Reading a nanobody interface on a response regulator, one swap at a time

The surface this binder covers is a stretch of helix, the loop just after it and the last residues of the target chain. The target is a two-component system response regulator from FCB group bacteria, possibly just one domain of it, and the binder is a 123-residue nanobody.

Target sequence: MSDSSTLSEHDFQLSAQGQMNDGFDLDTYNLDEVERIIIEKVLKNNRGNVSKAASELGLTRTSLYRRLEKHGL

Starting nanobody: QVQLVETGGGLVQAGGSLRLSCAASGSTSSIRTVGWFRQAPGKEREFVATILWRIGGTYYADSVKGRFTISRDNGKNMVYLQMHSLKPEDTAIYYCAAAGRYTVENIDEFDYWGQGTQVTVSS

The two are predicted to dock like this:
């Protein structure tokens, strides 16, 4: 939580509201939605190449295909 | 079982603009990629632009970058190619193509093809 104060309330609490300094801005902490967002970004960055995207995500190609199916991608 | 129909071709003067449309019908839930290719007289069919259907990434041939925009209509099975700053060397038959997998420019990975629409750019 968030509005709890750890290092700096603003730095970490606003992560729940979507401010992170490496370009990672999330509207949700639902892990399935976060997974979909990351998969979409990595696929776009790799020009749709599933094998390269899986490697970047730390997944096997088969695992990435299963997750694509789960998310309707 | 996907049918693709291109419209919007025609004659336009150099520097002009044209918008091509591609309507997809049939088993469209399997589509993952839609793109445009073109074939000028005496040349091989070449990549123009591609959109990743469900994730929205777009990709362009260097020769059209900054002048052409591929887009998809939300909620419809329509893909567009907006062409600006047209040159005589853009003269070709333009084909809409679709694939059941993610791909960008590999012509052999596109399984469905329209019949093409002629674009002619006069000097």
């Amino acid at each position: 939580m968030s509005d709890s104060s750890t290092l700096s309330e603003h730095d970490f609490q606003l992560s729940a509201q979507g401010q992170m300094n490496d370009g990672f801005d999330l509207d949700t902490y639902n892990l399935d939605e976060v997974e979909r967002i990351i998969i979409e970004k990595v696929l776009k960055n790799n020009r749709g190449n599933v094998s390269k995207a899986a490697s970047e995500l730390g997944l096997t190609r088969t695992s990435l295909y299963r997750r694509l199916e789960k998310h309707g991608l | 079982q996907v049918q693709l129909v291109e419209t919007g071709g025609g004659l336009v003067q150099a520097g002009g603009s044209l918008r091509l449309s591609c309507a997809a019908s049939g088993s469209t839930s399997s589509i993952r990629t839609v793109g445009w290719f073109r074939q000028a007289p005496g040349k091989e069919r070449e990549f123009v632009a591609t959109i990743l259907w469900r994730i929205g990434g777009t990709y362009y041939a260097d020769s059209v970058k900054g002048r052409f925009t591929i887009s998809r209509d939300n909620g419809k099975n329509m893909v567009y190619l907006q062409m600006h700053s047209l040159k005589p060397e853009d003269t070709a038959i333009y084909y809409c193509a679709a694939a059941g997998r993610y791909t960008v420019e590999n012509i052999d990975e596109f399984d469905y093809w329209g019949q093409g629409t002629q674009v002619t750019v006069s000097s």

Nothing here is measured: the structures are computer models, and every binding effect is predicted by evaluating them. Numbering runs sequentially along each chain, without an antibody scheme. Swaps always change the binder, while the residues they touch belong to the target. Each step is compared with the current lead, initially the starting nanobody.

1. In the binder's CDR2 loop, Gly57 grazes the target's Lys44, while Tyr59 hydrogen-bonds to the Lys44 backbone and rests against Arg47. What does Gly57Phe + Tyr59Gln do to the predicted strength of the complex? It weakens it greatly. No reliable pose emerges, and either the added bulk or the lost ring could be responsible.

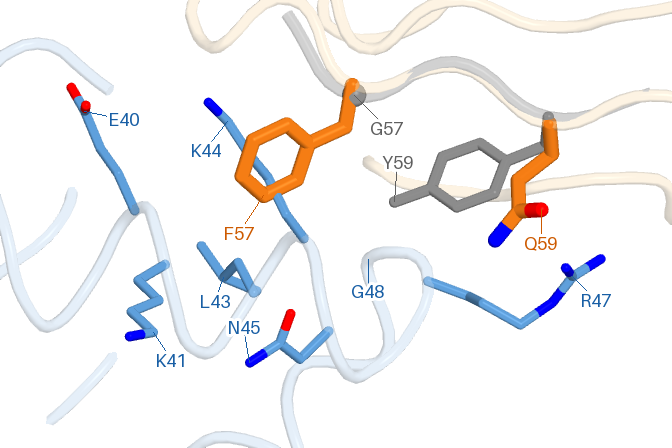
Gly57Phe + Tyr59Gln near Lys44 and Arg47, with old side chains gray, new ones orange and target residues blue. In every panel, a dashed line is a polar contact in that particular model; the text goes by what most predictions agree on, which may be fewer bonds.

2. Leu52, also in CDR2, just brushes Gly48. Hypothetically, would Leu52Asp make the binder worse or better? Far worse, by prediction, with no dependable docking. A charged carboxylate may be costly to bury beside this target loop.

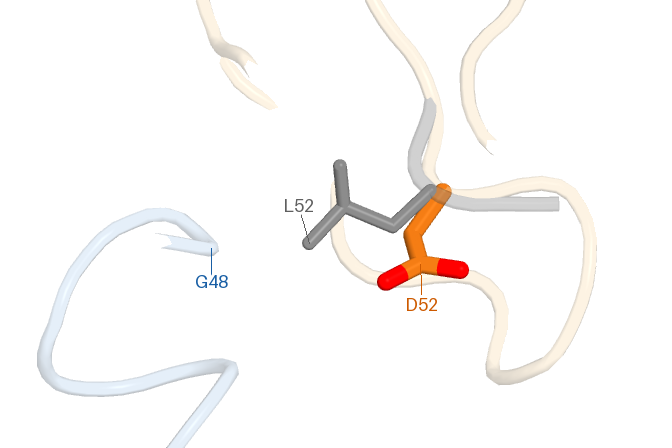
Leu52Asp beside the target's Gly48.

3. Gly57 has only its faint contact with Lys44. How does Gly57Phe alone look for binding? Poor: predicted binding deteriorates and the pose is uncertain. The loop may need glycine's flexibility or small size. The drop is milder than in step 1, suggesting that Tyr59Gln adds harm there.

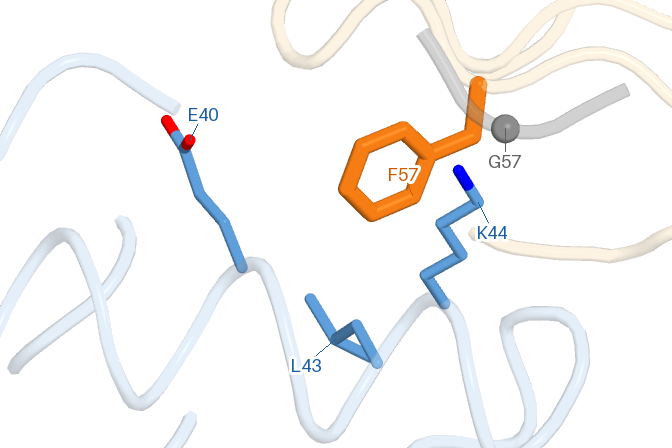
Gly57Phe near the target's Glu40, Leu43 and Lys44.

4. Tyr59 meets Lys44 and Arg47, and Tyr102 in CDR3 lies against Gly48 and Leu73. True or false: Tyr59Thr + Tyr102Val changes predicted binding very little. False; it falls sharply, leaving no trustworthy pose. Short, branched side chains probably cannot reach as the rings do, though their separate effects are unknown.

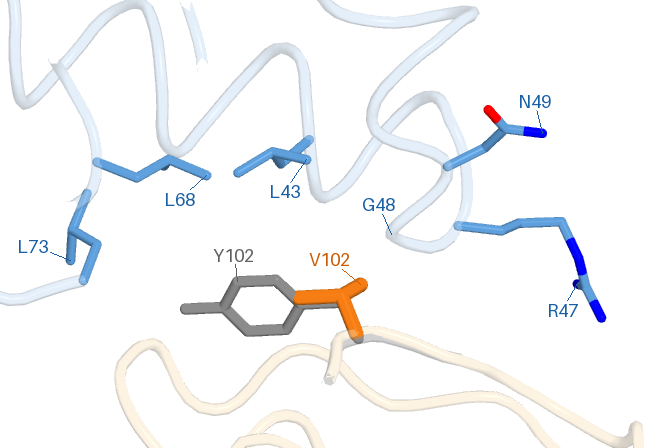
Tyr102Val near the target's Leu43, Gly48 and Leu73.

5. Ile55 in CDR2 nestles among Glu40, Leu43, Lys44 and Leu73, and its backbone hydrogen-bonds to Lys44. What does Ile55Glu do to the modelled complex? It weakens it severely, and the binder finds no settled position. Glutamate would bring negative charge close to Glu40 and two greasy leucines, a likely mismatch.

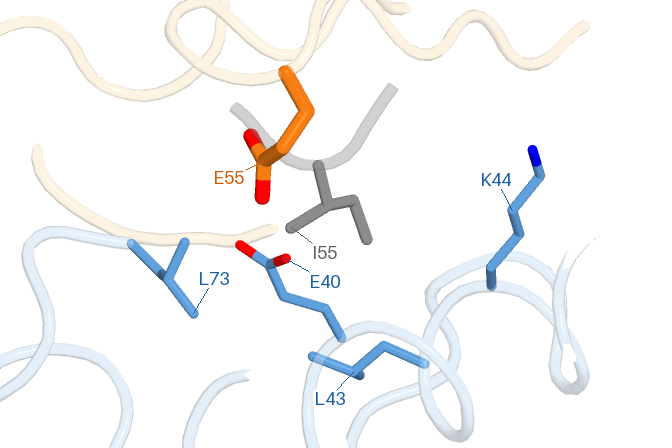
Ile55Glu among the target's Glu40, Leu43, Lys44 and Leu73.

6. Thr33 in CDR1 makes no lasting contact, while Arg54 in CDR2 hydrogen-bonds to the Gly72 backbone and leans on Leu73. Would Thr33Ser + Arg54Lys be expected to bind worse or better? Better, and it becomes the current lead. Ser33 stays off the target, and Lys54 keeps Leu73 but lacks the hydrogen bond. These contacts do not explain the gain.

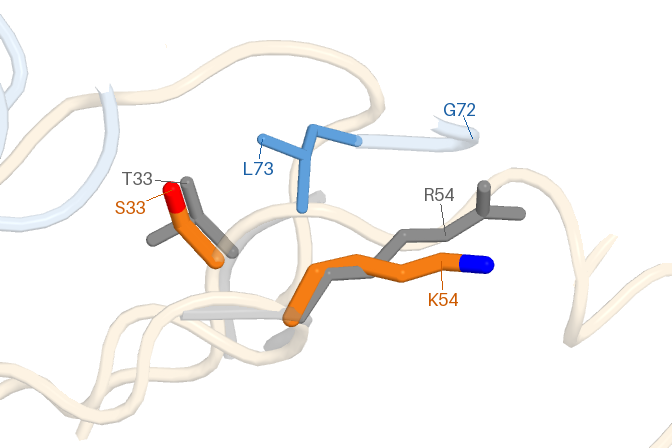
Thr33Ser + Arg54Lys with the target's Gly72 and Leu73.

7. Arg32 in CDR1 lies against Leu73 and hydrogen-bonds to its backbone, and Tyr102 now covers Leu43, Gly48 and Leu73. How does Arg32Trp + Tyr102Trp look? Very poor: predicted binding plunges, with no credible pose. Two bulky indole rings may crowd the end of the target chain.

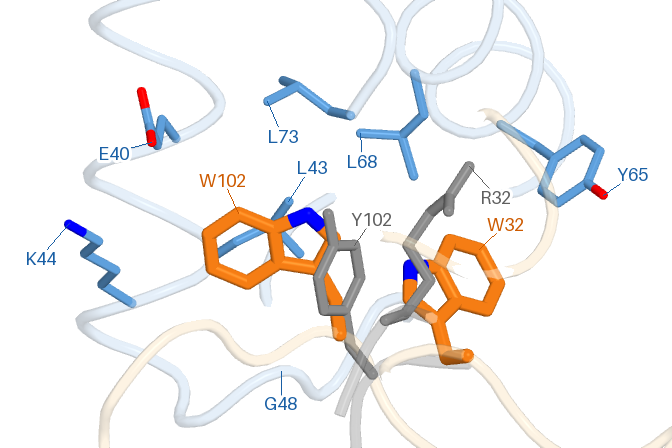
Arg32Trp + Tyr102Trp near the target's Leu43, Gly48 and Leu73.

8. Ile55 touches Glu40, Leu43 and Lys44, with its backbone bond to Lys44, and Gly57 skims that same lysine. True or false: Ile55Phe + Gly57Arg leaves expected binding about the same. False; it drops steeply and the docking is unresolved. Arginine might clash with or repel Lys44, but this pair cannot assign the blame.

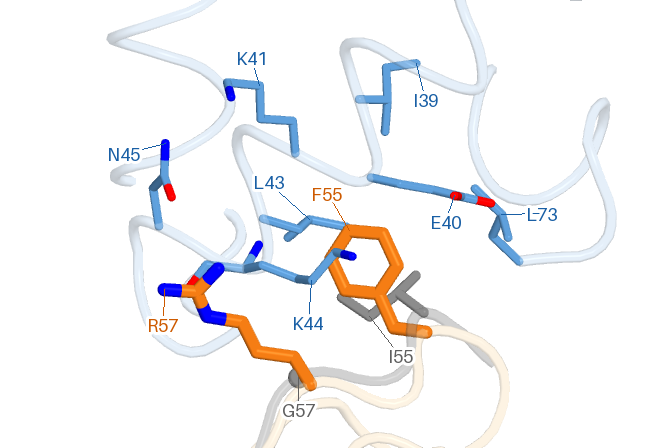
Ile55Phe + Gly57Arg near the target's Glu40, Leu43 and Lys44.

9. Leu52 lightly touches Arg47 and Gly48, and Gly56 in CDR2 has no regular partner. What does Leu52Phe + Gly56Asp do to predicted binding? It strengthens it, and both swaps join the current lead. Phe52 sits against Arg47 and Gly48, and Asp56 grazes Lys44. Ile55 picks up Leu73 but loses its packing and hydrogen bond with Lys44. Fuller coverage of the loop, charge attraction or both may be helping.

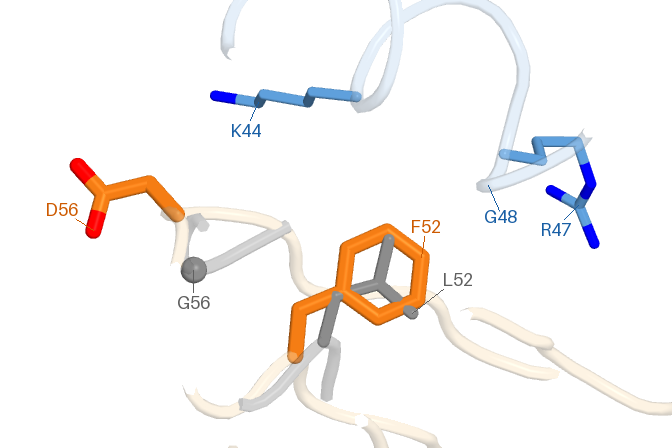
Leu52Phe + Gly56Asp beside the target's Lys44, Arg47 and Gly48.

10. Ile55 now rests on Glu40, Leu43 and Leu73. Hypothetically, would Ile55Phe alone make the binder worse or better? Better, the prediction says, so the current lead takes it on. Phe55 contacts Glu40, Leu43 and Lys44, giving up Leu73, while Phe52 slips off Arg47. A broad ring probably suits the leucine and the carbon stretches of the charged side chains. This casts suspicion on Gly57Arg in step 8, although the neighboring residues have changed since.

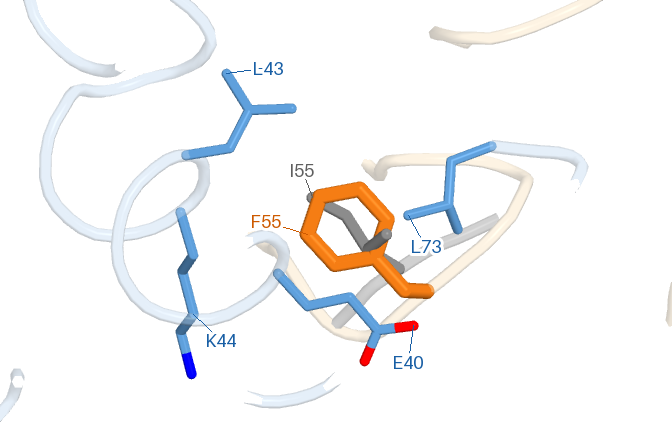
Ile55Phe among the target's Glu40, Leu43, Lys44 and Leu73.

11. Phe55 lies on Glu40, Leu43 and Lys44, and Tyr59 spans the Lys44 backbone and Arg47. How does Phe55Tyr + Tyr59Gly look for binding? Very poor in the model, which cannot place the binder reliably. Removing the side chain at 59 is a plausible cause, but the new hydroxyl at 55 may also hurt.

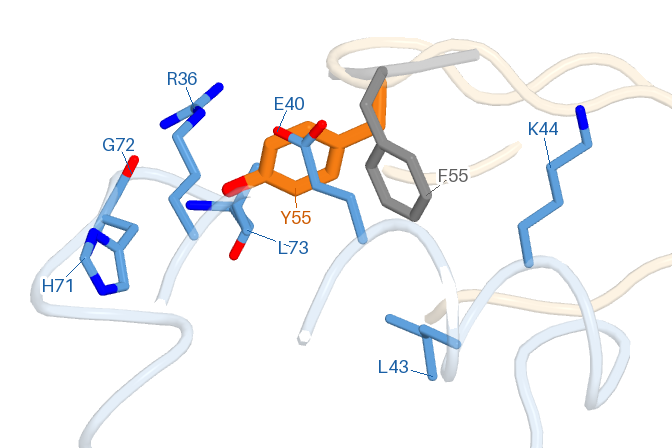
Phe55Tyr near the target's Glu40, Leu43 and Lys44.

12. Arg32 and Tyr59 hydrogen-bond to the target backbone, at Leu73 and Lys44 respectively, and also pack against Leu73 and Arg47. True or false: Arg32Leu + Tyr59Phe hardly alters predicted binding. False; it deteriorates. Leu32 only brushes Leu73, Phe59 lies on Lys44 and Arg47, and Phe55 gains Leu73. Both hydrogen bonds are gone, and nonpolar contact apparently fails to compensate.

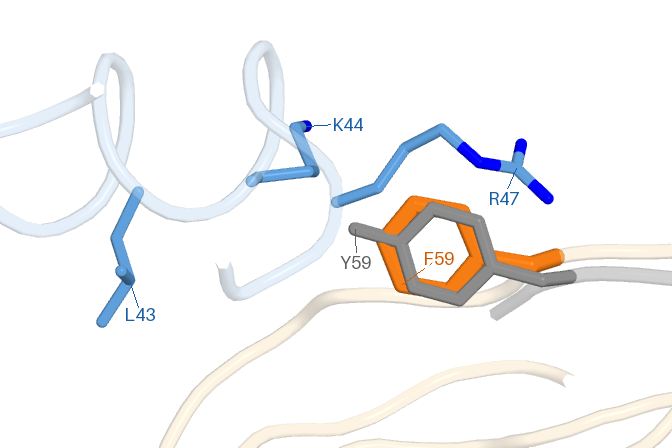
Tyr59Phe beside the target's Lys44 and Arg47.

13. Lys54 leans on Leu73, and Phe55 covers Glu40, Leu43 and Lys44. What does Lys54Gln + Phe55Ala do to the computed strength of the complex? It weakens it drastically, with no convincing pose. Alanine probably leaves the helix face bare, and losing the positive charge at 54 may contribute.

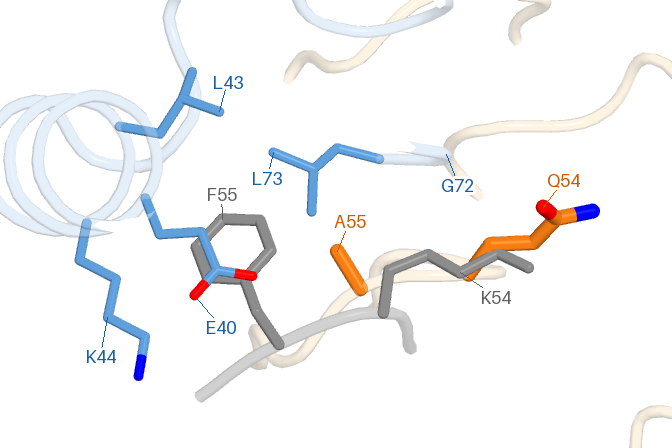
Lys54Gln + Phe55Ala near the target's Glu40, Leu43, Lys44 and Leu73.

14. Lys54 and Tyr102 share Leu73, with the tyrosine also on Leu43 and Gly48. Would Lys54Arg + Tyr102Trp be predicted to bind worse or better? Much worse. Arg54 regains the Gly72 backbone bond but stops packing against Leu73, Trp102 keeps the tyrosine's partners, and Phe55 adds Leu73. Little here accounts for so large a fall.

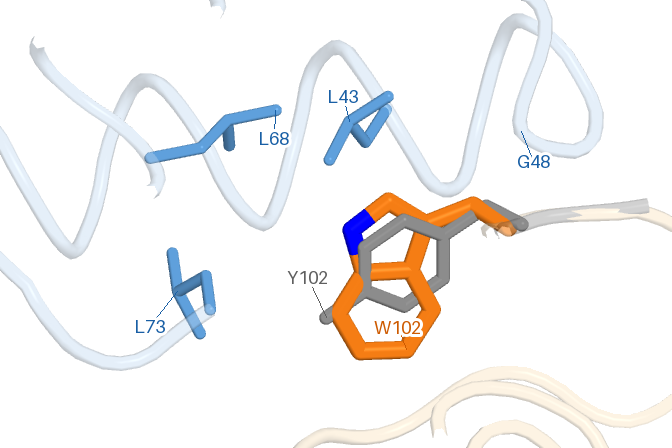
Tyr102Trp with the target's Leu43, Gly48 and Leu73.

15. Lys54 touches Leu73, while Tyr59 holds the Lys44 backbone and Arg47. How does Lys54Arg + Tyr59Asn look? Very poor; expected binding declines heavily. Arg54 stays on Leu73, and Asn59 hydrogen-bonds to Arg47 in place of the tyrosine's contacts. That may be a weak substitute, although arginine's return could also matter.

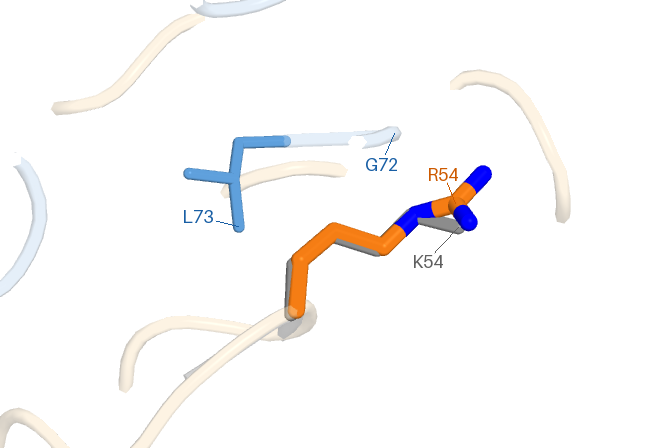
Lys54Arg beside the target's Gly72 and Leu73.

16. Phe55 presses on Glu40, Leu43 and Lys44. True or false: Phe55Gly makes little difference to modelled binding. False; the loss is large. Gly55 only skims Glu40 and Leu73. This lone swap suggests that the ring's packing is a major support, though glycine may also loosen the loop.

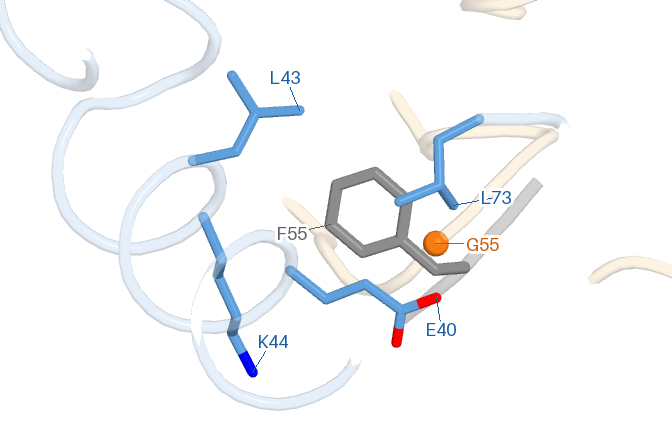
Phe55Gly near the target's Glu40, Leu43, Lys44 and Leu73.

17. Phe55 and Tyr102 both meet Leu43, the first alongside Glu40 and Lys44, the second alongside Gly48 and Leu73. What does Phe55Ser + Tyr102Val do to predicted binding? It weakens it greatly, and no clear binding arrangement remains. Shrinking both rings likely uncovers much of the hydrophobic patch.

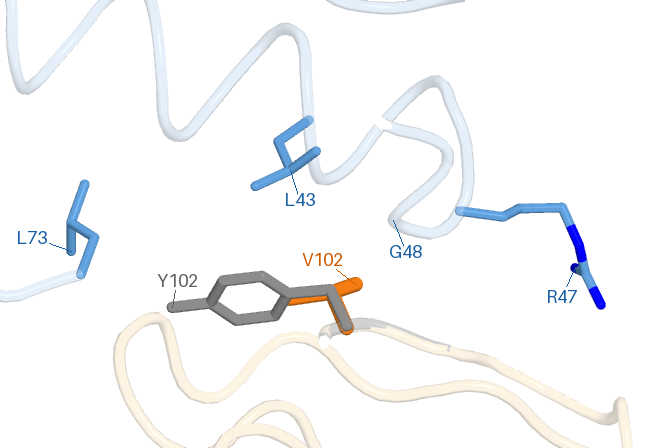
Tyr102Val near the target's Leu43, Arg47, Gly48 and Leu73.

18. Phe55 still sits against Glu40, Leu43 and Lys44. Hypothetically, would Phe55Val make the binder worse or better? Worse by prediction, though less so than glycine. Val55 touches Glu40 and Leu73 but misses Leu43 and Lys44, while Phe52 recovers Arg47. A small hydrophobic side chain seems to do only part of the job.

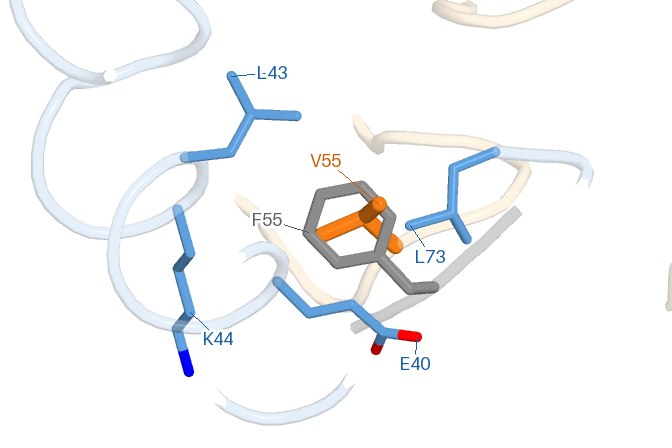
Phe55Val among the target's Glu40, Leu43, Lys44 and Leu73.

The best design overall comes from step 10 and carries Thr33Ser + Leu52Phe + Arg54Lys + Ile55Phe + Gly56Asp. It is predicted to bind far better than the start, with a confidently modelled interface.

Final nanobody: QVQLVETGGGLVQAGGSLRLSCAASGSTSSIRSVGWFRQAPGKEREFVATIFWKFDGTYYADSVKGRFTISRDNGKNMVYLQMHSLKPEDTAIYYCAAAGRYTVENIDEFDYWGQGTQVTVSS

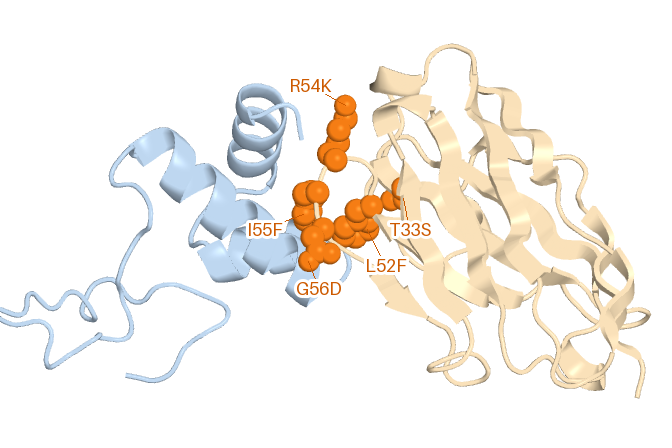
The whole final complex, with the target pale blue, the binder pale orange and side chains that differ from the start as orange spheres.

What does this target want? The predictions favor aromatic coverage of its helix and loop, edged by polar contacts. The clearest preference is for phenylalanine at binder position 55, across the target's Glu40, Leu43 and Lys44. Tyr59 offers a ring for Arg47 and a hydrogen bond to the Lys44 backbone, while Tyr102 covers Leu43, Gly48 and Leu73. Every variant replacing either tyrosine fares worse, though always alongside another swap.

At the target's Leu73, the predictions favor the binder's long, basic Arg32 and Lys54. Along the loop, they favor Phe52 against Gly48, introduced together with Asp56. The binder's Val104 packs against Arg47 and Glu105 forms a salt bridge with it, but neither is tested.

The predictions argue against an acidic side chain at binder positions 52 or 55, a small one at 55, and bulk in place of Gly57. Tryptophan at 102 and a return to arginine at 54 also appear only in losing pairs, so regaining a hydrogen bond is no guarantee of better predicted binding.